# Mutating a nanobody at its interface with CutA

The starting design is a 117-residue nanobody (VHH) directed at the divalent-cation tolerance protein CutA from Thermoplasmata. All structures and binding outcomes here come from computation, not experiment.

Target sequence: MGHIIVLCTGSEGEATRIAKTLVEEHFVACANVIDAESFFWWNGHVQEEKEKLLIMKTREDVWDNLRDRIKELHSYELPEIIAVPVKYGLEDYLRWIEDMVGEKWKS

Starting nanobody: EVQLVESGGGLVQPGGSLRLSCAASGGTFSTFSIGWFRQAPGKEREFVAAIKPRTGVTAYADSVKGRFTISADNSKNTAYLQMNSLKPEDTAVYYCAKQFFKAPDDWGQGTLVTVSS

This is the structural model for those sequences.
Amino acid sequence: MGHIIVLCTGSEGEATRIAKTLVEEHFVACANVIDAESFFWWNGHVQEEKEKLLIMKTREDVWDNLRDRIKELHSYELPEIIAVPVKYGLEDYLRWIEDMVGEKWKS
Amino acid sequence: EVQLVESGGGLVQPGGSLRLSCAASGGTFSTFSIGWFRQAPGKEREFVAAIKPRTGVTAYADSVKGRFTISADNSKNTAYLQMNSLKPEDTAVYYCAKQFFKAPDDWGQGTLVTVSS
């Protein structure tokens, strides 16, 4: 069973709603929301934006469904959604992630 | 390129209401999100609310949640910001902008909202 950390940024007003929704719907086991200052190239200039960063923990096998659900919930047409594999984790914590996520909760 | 024009600003007493409009021209309204931002004198511009007109998904800054409502009328290529229970702290120039990605662009000229007795 593979595990991933999924990173997503959003505006101040939506991050908590998205995080709560994804946990409630069992797409992710946990979502942390922290403040971020973002610097990036866009339209030929370095932009500076205040955002929220969602750090989510889930199973690798739900990636396609999670990505699509975030796109539905997110106000941007091109949201930042990326994932990194969890190489190591506390075994009982990883098991908890597996227990909290997936289709067994969805019907 | 999309051109956005704000309207509806003015002077209002505390506790009052205003509705701002953001009319889009030169593009397809439903292909991007519309964000409202505001800048008070001597302060940095801050996010207020956003809507994705294609889906109706909305976002609000914590400072306005429960008091402001953003909406869109796709037939008129217009987004609206209904501002209720206005406070002196809401005094600012309000801008709308296109938001496809993390940074807003194609900014309007702004409309002044003054909340004062």
């Amino acid at each position: 069973m593979g595990h991933i950390i999924v990173l997503c940024t959003g505006s101040e007003g939506e991050a908590t709603r998205i995080a709560k929704t994804l946990v409630e719907e069992h797409f992710v086991a946990c979502a942390n929301v922290i403040d971020a200052e973002s610097f990036f190239w866009w339209n030929g200039h370095v932009q500076e934006e205040k955002e929220k960063l969602l750090i989510m923990k889930t199973r690798e096998d739900v990636w396609d469904n999670l990505r699509d659900r975030i796109k539905e919930l997110h106000s941007y047409e091109l949201p930042e959604i990326i994932a990194v594999p969890v190489k190591y984790g506390l075994e009982d914590y990883l098991r908890w992630i597996e227990d909290m996520v997936g289709e067994k909760w969805k019907s | 390129e999309v051109q956005l024009v704000e309207s509806g600003g003015g002077l209002v007493q505390p506790g009052g209401s205003l509705r701002l409009s953001c009319a889009a021209s030169g593009g397809t309204f439903s292909t991007f999100s519309i964000g409202w931002f505001r800048q008070a004198p001597g302060k940095e511009r801050e996010f207020v609310a956003a809507i994705k007109p294609r889906t109706g998904v909305t976002a609000y800054a914590d400072s306005v949640k429960g008091r402001f409502t953003i909406s869109a009328d796709n037939s008129k290529n217009t987004a609206y910001l209904q501002m209720n229970s206005l406070k002196p702290e809401d005094t600012a120039v309000y801008y709308c902008a296109k938001q496809f990605f993390k940074a807003p662009d194609d900014w309007g000229q702004g409309t002044l909202v003054t909340v004062s007795s």

Residues are numbered sequentially along each chain, not by an antibody scheme. The nanobody's CDR3 lies across the target's strand residues Phe40 and Trp42 and its loop around Tyr76 to Leu78. CDR1 and CDR2 meet the stretch from target Lys71 to Glu77, while the end of CDR2 and the framework approach target Ser11 to Arg17. All mutations are in the binder, and each mutant is compared with its parent, the best design up to that point.

## Q99I and A103V

For Q99I with A103V, predicted binding to the target is lower. In the parent's CDR3, Gln99 rests on target Tyr76, and Ala103 on target Phe40, Gln47 and Glu49. The branched replacements may fit poorly, but the mutant has no reliable pose to show this.

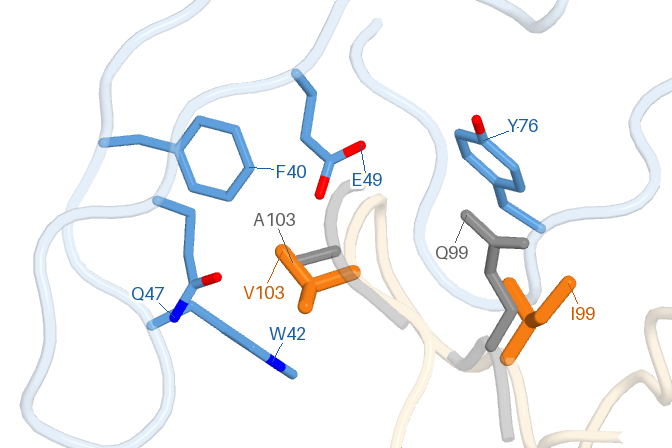
Q99I and A103V near target Phe40, Trp42 and Tyr76, with old side chains gray, new ones orange and target residues blue. Throughout, dashed lines are the polar contacts of just the one model drawn; some don't hold up in repeat predictions, and the text doesn't count them.

## K102F and P104W

Following K102F and P104W, the modelled complex shows severely impaired binding. No dependable pose emerges. Binder Lys102 forms salt bridges with target Glu51 and Glu80 and a hydrogen bond with Thr9, which phenylalanine cannot supply. Binder Pro104 only grazes target Glu49, so the lost charge is a plausible cause.

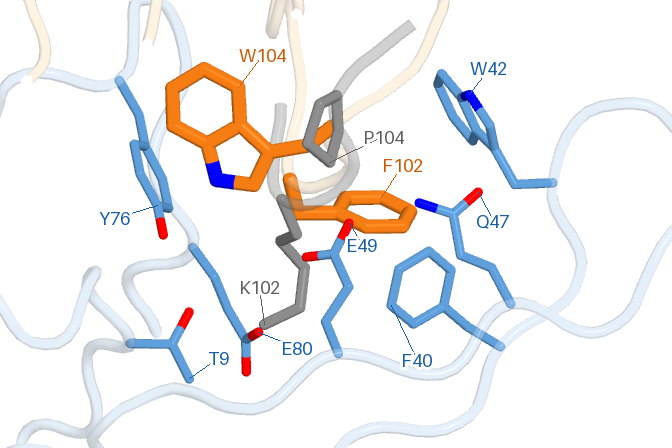
K102F and P104W with target Thr9, Phe40, Glu49 and Glu80.

## P104N and D105S

Checked in silico, P104N with D105S looks like a major downgrade. Its placement is uncertain. Binder Asp105 hydrogen-bonds to target Trp42 and Asn43, which a shorter serine may not reach, and removing the proline may loosen CDR3.

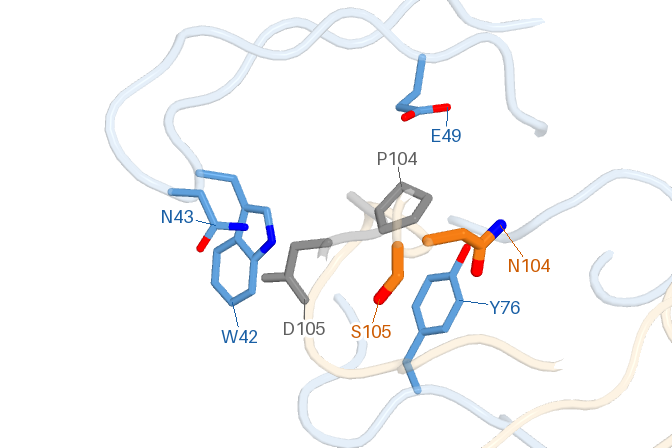
P104N and D105S beside target Trp42, Asn43 and Glu49.

## K102Y and A103F

For K102Y with A103F, predicted binding is much lower. The model again cannot settle on a pose. Tyrosine can donate a hydrogen bond but cannot replace the lysine's charge beside target Glu51 and Glu80, and phenylalanine adds bulk near target Phe40.

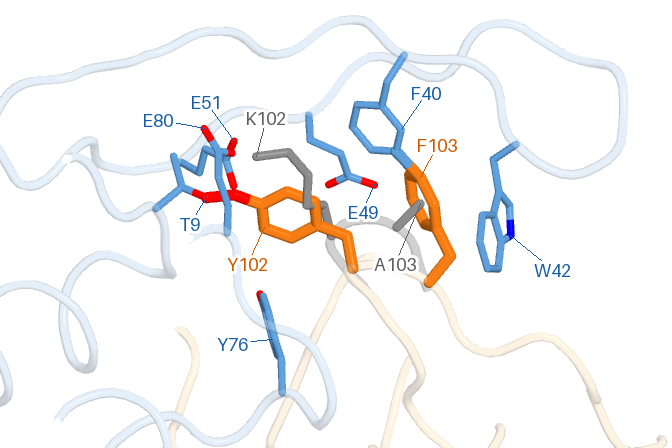
K102Y and A103F among target Phe40, Glu49, Glu51 and Glu80.

## F101W and D105G

Following F101W and D105G, computed binding is greatly impaired. The pose is unresolved. Binder Phe101 occupies a hydrophobic patch of target Phe40, Trp42 and Leu78, where tryptophan may be too large. Glycine also removes the side chain that bonds to target Trp42 and Asn43.

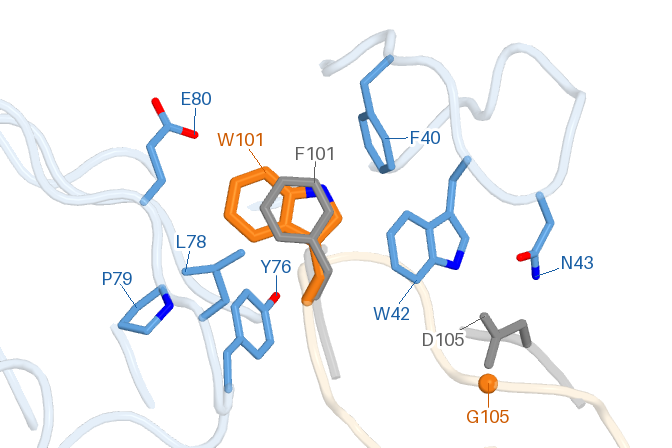
F101W and D105G with target Phe40, Trp42, Asn43 and Leu78.

## K52R and F100Y

In silico, K52R with F100Y looks like an upgrade. In CDR2, Arg52 keeps the lysine's hydrogen bonds to the backbone of target Lys71 and His74, loses that to Tyr76, and gains a salt bridge with Glu77. Binder Tyr100, like the phenylalanine, lies against target Trp42, Glu77 and Leu78 and pairs its backbone with the latter two. Framework Glu44 also gains a salt bridge to target Lys50. The added charge pairing may explain the gain, though neither mutation is tested alone. Both pass into the new parent.

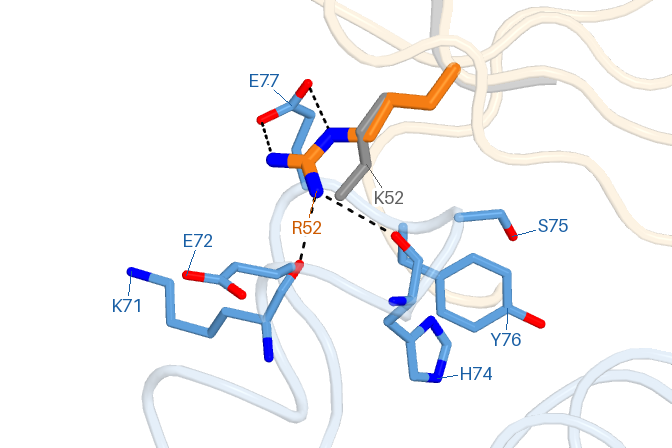
K52R beside target Lys71, His74, Tyr76 and Glu77.

## S33Y and A103Y

For S33Y with A103Y, expected binding is far lower. No trustworthy pose is found. In CDR1, Ser33 hydrogen-bonds to the backbone of target Ser75, while binder Ala103 now touches target Phe40, Trp42 and Gln47. Large rings could crowd either site.

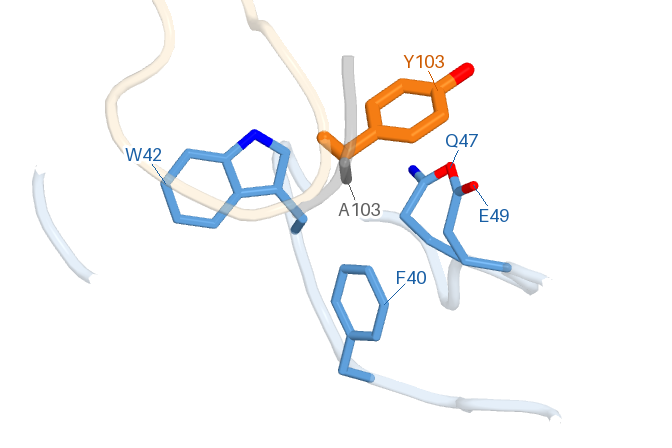
A103Y against target Phe40, Trp42, Gln47 and Glu49.

## S33T and Y100D

Following S33T and Y100D, the modelled complex shows impaired binding. Binder Thr33 preserves the bond to target Ser75. Binder Asp100 keeps the backbone pairing but loses side-chain packing on target Trp42 and Leu78. Trading an aromatic ring for a negative charge beside target Glu77 is the likelier cost.

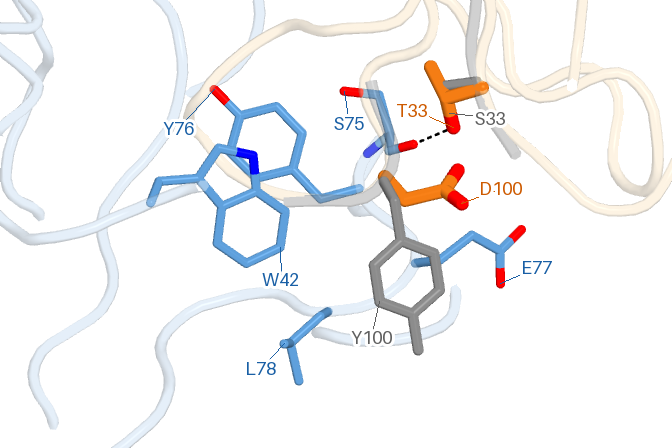
S33T and Y100D near target Trp42, Ser75, Glu77 and Leu78.

## S33D and Y100D

Assessed computationally, S33D with Y100D looks like a steep downgrade. It differs from the previous mutant only at position 33, yet lacks a credible pose, so aspartate fares worse than threonine in this background. A carboxylate probably cannot replace the hydroxyl as a hydrogen-bond donor to the backbone of target Ser75.

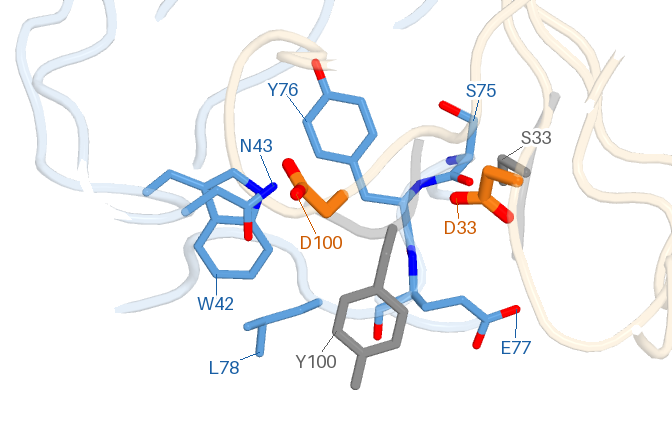
S33D and Y100D, laid onto the parent's pose, with target Trp42, Ser75 and Glu77.

## T55N and Q99R

For T55N with Q99R, predicted binding is higher. Binder Arg99 still rests on target Tyr76 and adds a hydrogen bond to Ser11, plausibly through its longer reach. In CDR2, Asn55 brushes target Glu72, where threonine made no lasting contact. Binder Ser33 gains packing on target Tyr76, while binder Val57 and Tyr60 lose their contacts with target Leu73 and Gly13. The mutations cannot be credited separately, and both carry forward.

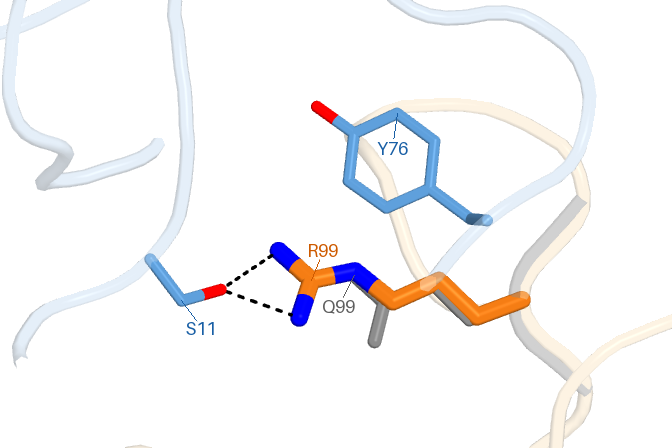
Q99R with target Ser11 and Tyr76.

## R52K and R99F

Following R52K and R99F, modelled binding is sharply impaired. Binder Lys52 recovers its bond to the backbone of target Tyr76 but gives up the Glu77 salt bridge. Binder Phe99 touches target Tyr76 but cannot hydrogen-bond to Ser11. The bridge from binder Glu44 to target Lys50 also disappears. These polar contacts seem to outweigh what is gained.

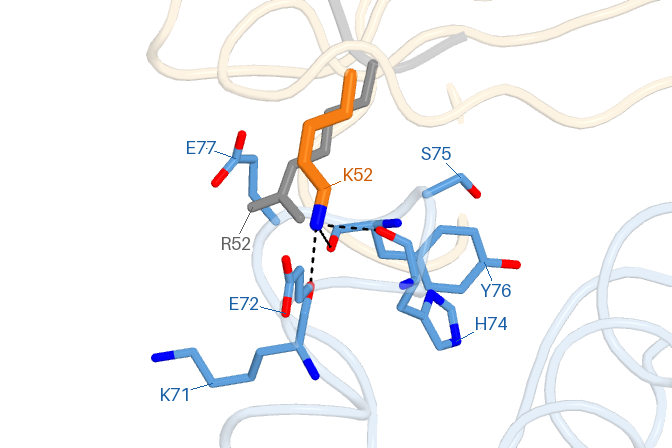
R52K beside target Lys71, His74, Tyr76 and Glu77.

## F32Y and P104I

Checked in silico, F32Y with P104I looks like a large downgrade. Binder residue 32 loses a marginal contact with target Glu77, and Ile104, like the proline, only skims target Glu49. These changes explain little. The harm may be indirect, since binder Ser33 loses hold of target Ser75 and Tyr76, and binder Phe47 leaves target Ser11.

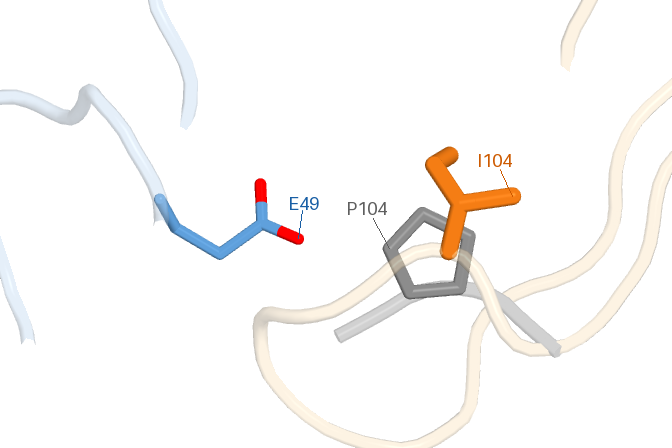
P104I next to target Glu49.

## S33E and D105Q

For S33E with D105Q, computed binding is much lower. The mutant cannot be placed with confidence. Glutamate brings length and charge to the serine's site against target Ser75 and Tyr76, while glutamine removes the carboxylate that bonds to target Trp42 and Asn43. Either could be responsible.

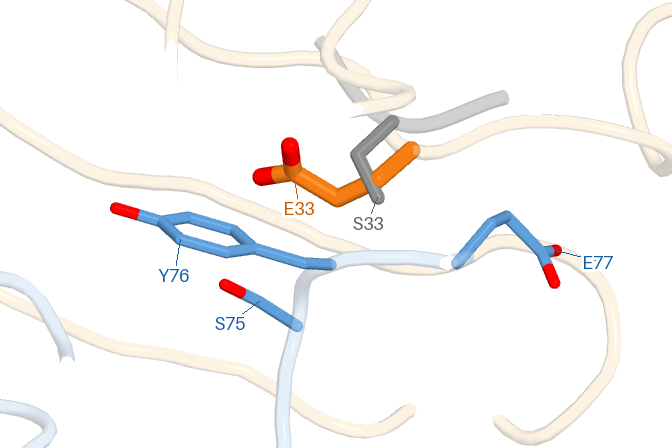
S33E near target Ser75, Tyr76 and Glu77.

## T31N and A103F

Following T31N and A103F, the predicted complex shows impaired binding. Binder residue 31 stays at the fringe of target Glu77, and Phe103 touches the same target residues as alanine: Phe40, Trp42 and Gln47. Framework Asp62 loses a backbone hydrogen bond to target Glu12, but the cause of the decline is unclear. Because a ring at 103 can fit here, K102Y is the stronger suspect in the earlier K102Y and A103F mutant.

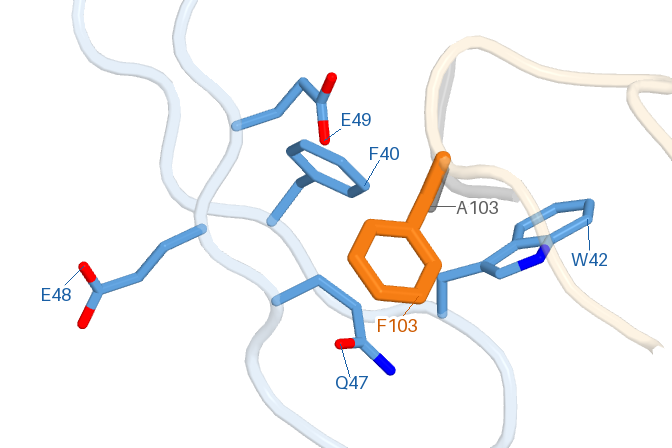
A103F against target Phe40, Trp42 and Gln47.

## R99Y and F101Y

In silico, R99Y with F101Y looks like a substantial downgrade. Binder Tyr99 keeps contact with target Tyr76 but loses the Ser11 bond, as phenylalanine did. Binder Tyr101 still meets target Phe40, Trp42 and Leu78, although its hydroxyl may suit that nonpolar patch poorly. Binder Ser33 also slips off target Tyr76.

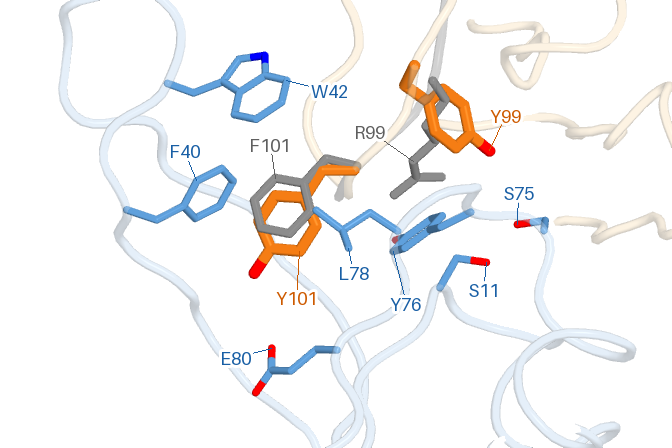
R99Y and F101Y with target Ser11, Phe40, Trp42, Tyr76 and Leu78.

## Y100H and A103K

For Y100H with A103K, expected binding is far lower. No convincing pose results. Histidine offers target Trp42 and Leu78 a smaller, more polar ring than tyrosine, and lysine puts a long, charged chain beside target Phe40. Both may weaken the hydrophobic packing.

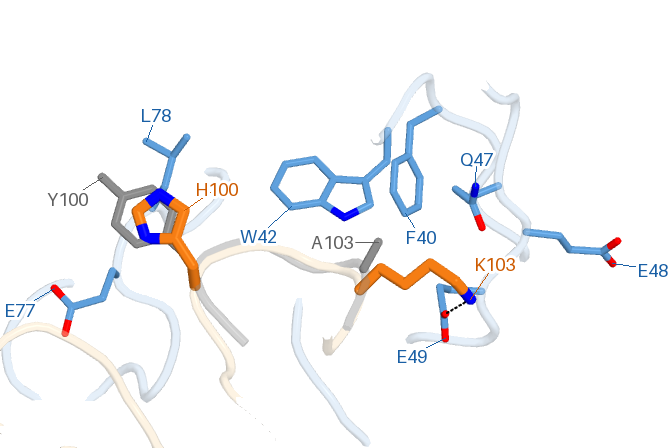
Y100H and A103K near target Phe40, Trp42, Glu77 and Leu78.

## P53L and K102R

Following P53L and K102R, the modelled complex shows improved binding. Binder Arg102 retains the salt bridges to target Glu51 and Glu80 and the packing on Phe40 and Tyr76, while its hydrogen bond moves from target Thr9 to Ser38. Its broad guanidinium group may suit this acidic, aromatic site. Binder Ala103 loses contact with target Trp42. CDR2 residue 53 has no persistent target contact before or after, but leucine could contribute through loop shape. Both mutations are kept.

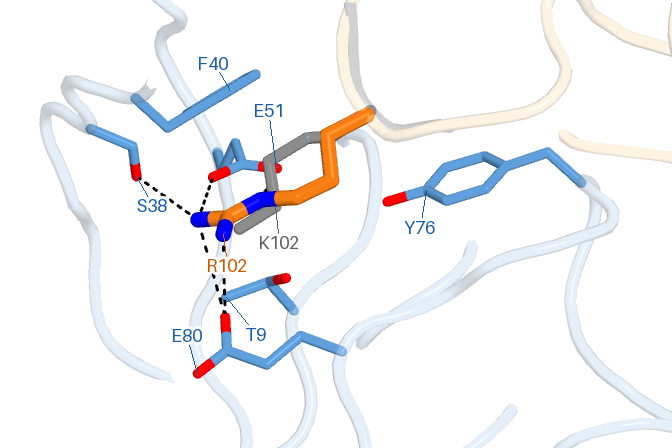
K102R among target Thr9, Ser38, Glu51 and Glu80.

## Y100N and D105Y

Checked computationally, Y100N with D105Y looks like a severe downgrade. Its pose is undetermined. Asparagine removes the ring lying on target Trp42 and Leu78, and tyrosine replaces the aspartate bonded to target Trp42 and Asn43, so Trp42 probably loses support from both positions.

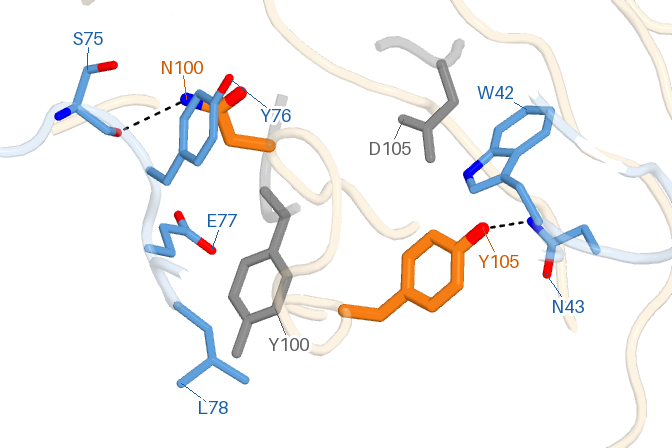
Y100N and D105Y with target Trp42, Asn43, Glu77 and Leu78.

## The resulting design

The best design carries K52R, P53L, T55N, Q99R, F100Y and K102R. Its predicted binding is far better than that of the starting nanobody, and its interface is modelled with confidence. In this model, binder Asn55 also hydrogen-bonds to the backbone of target Glu72.

Final nanobody: EVQLVESGGGLVQPGGSLRLSCAASGGTFSTFSIGWFRQAPGKEREFVAAIRLRNGVTAYADSVKGRFTISADNSKNTAYLQMNSLKPEDTAVYYCAKRYFRAPDDWGQGTLVTVSS

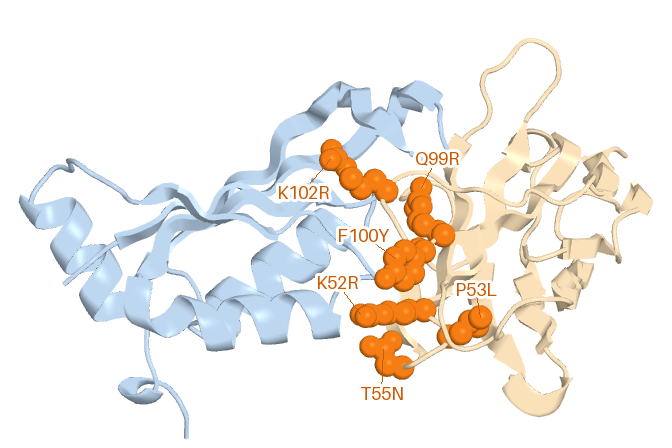
The final complex, with the target pale blue, the binder pale orange and side chains that differ from the start as orange spheres.

## What CutA asks of a binder

Because the mutations come in pairs, preferences at single positions are largely inferred. The predictions favor an aromatic center in CDR3, with tyrosine or phenylalanine at 100 and phenylalanine at 101 covering target Phe40, Trp42 and Leu78. Around it they favor arginine at 102 for target Glu51 and Glu80, at 52 for Glu77 and the nearby backbone, and at 99 for Ser11 and Tyr76. Binder Arg54, never varied, also pairs with target Glu77.

The favored designs keep a small hydroxyl residue at 33 for the backbone of target Ser75, alanine at 103, proline at 104, and aspartate at 105 for target Trp42 and Asn43. The predictions disfavor mutants with aromatic rings at 99 or 102, smaller polar residues at 100, acidic or bulky residues at 33, larger side chains at 101 or 103, or any of the replacements tried at 104 and 105.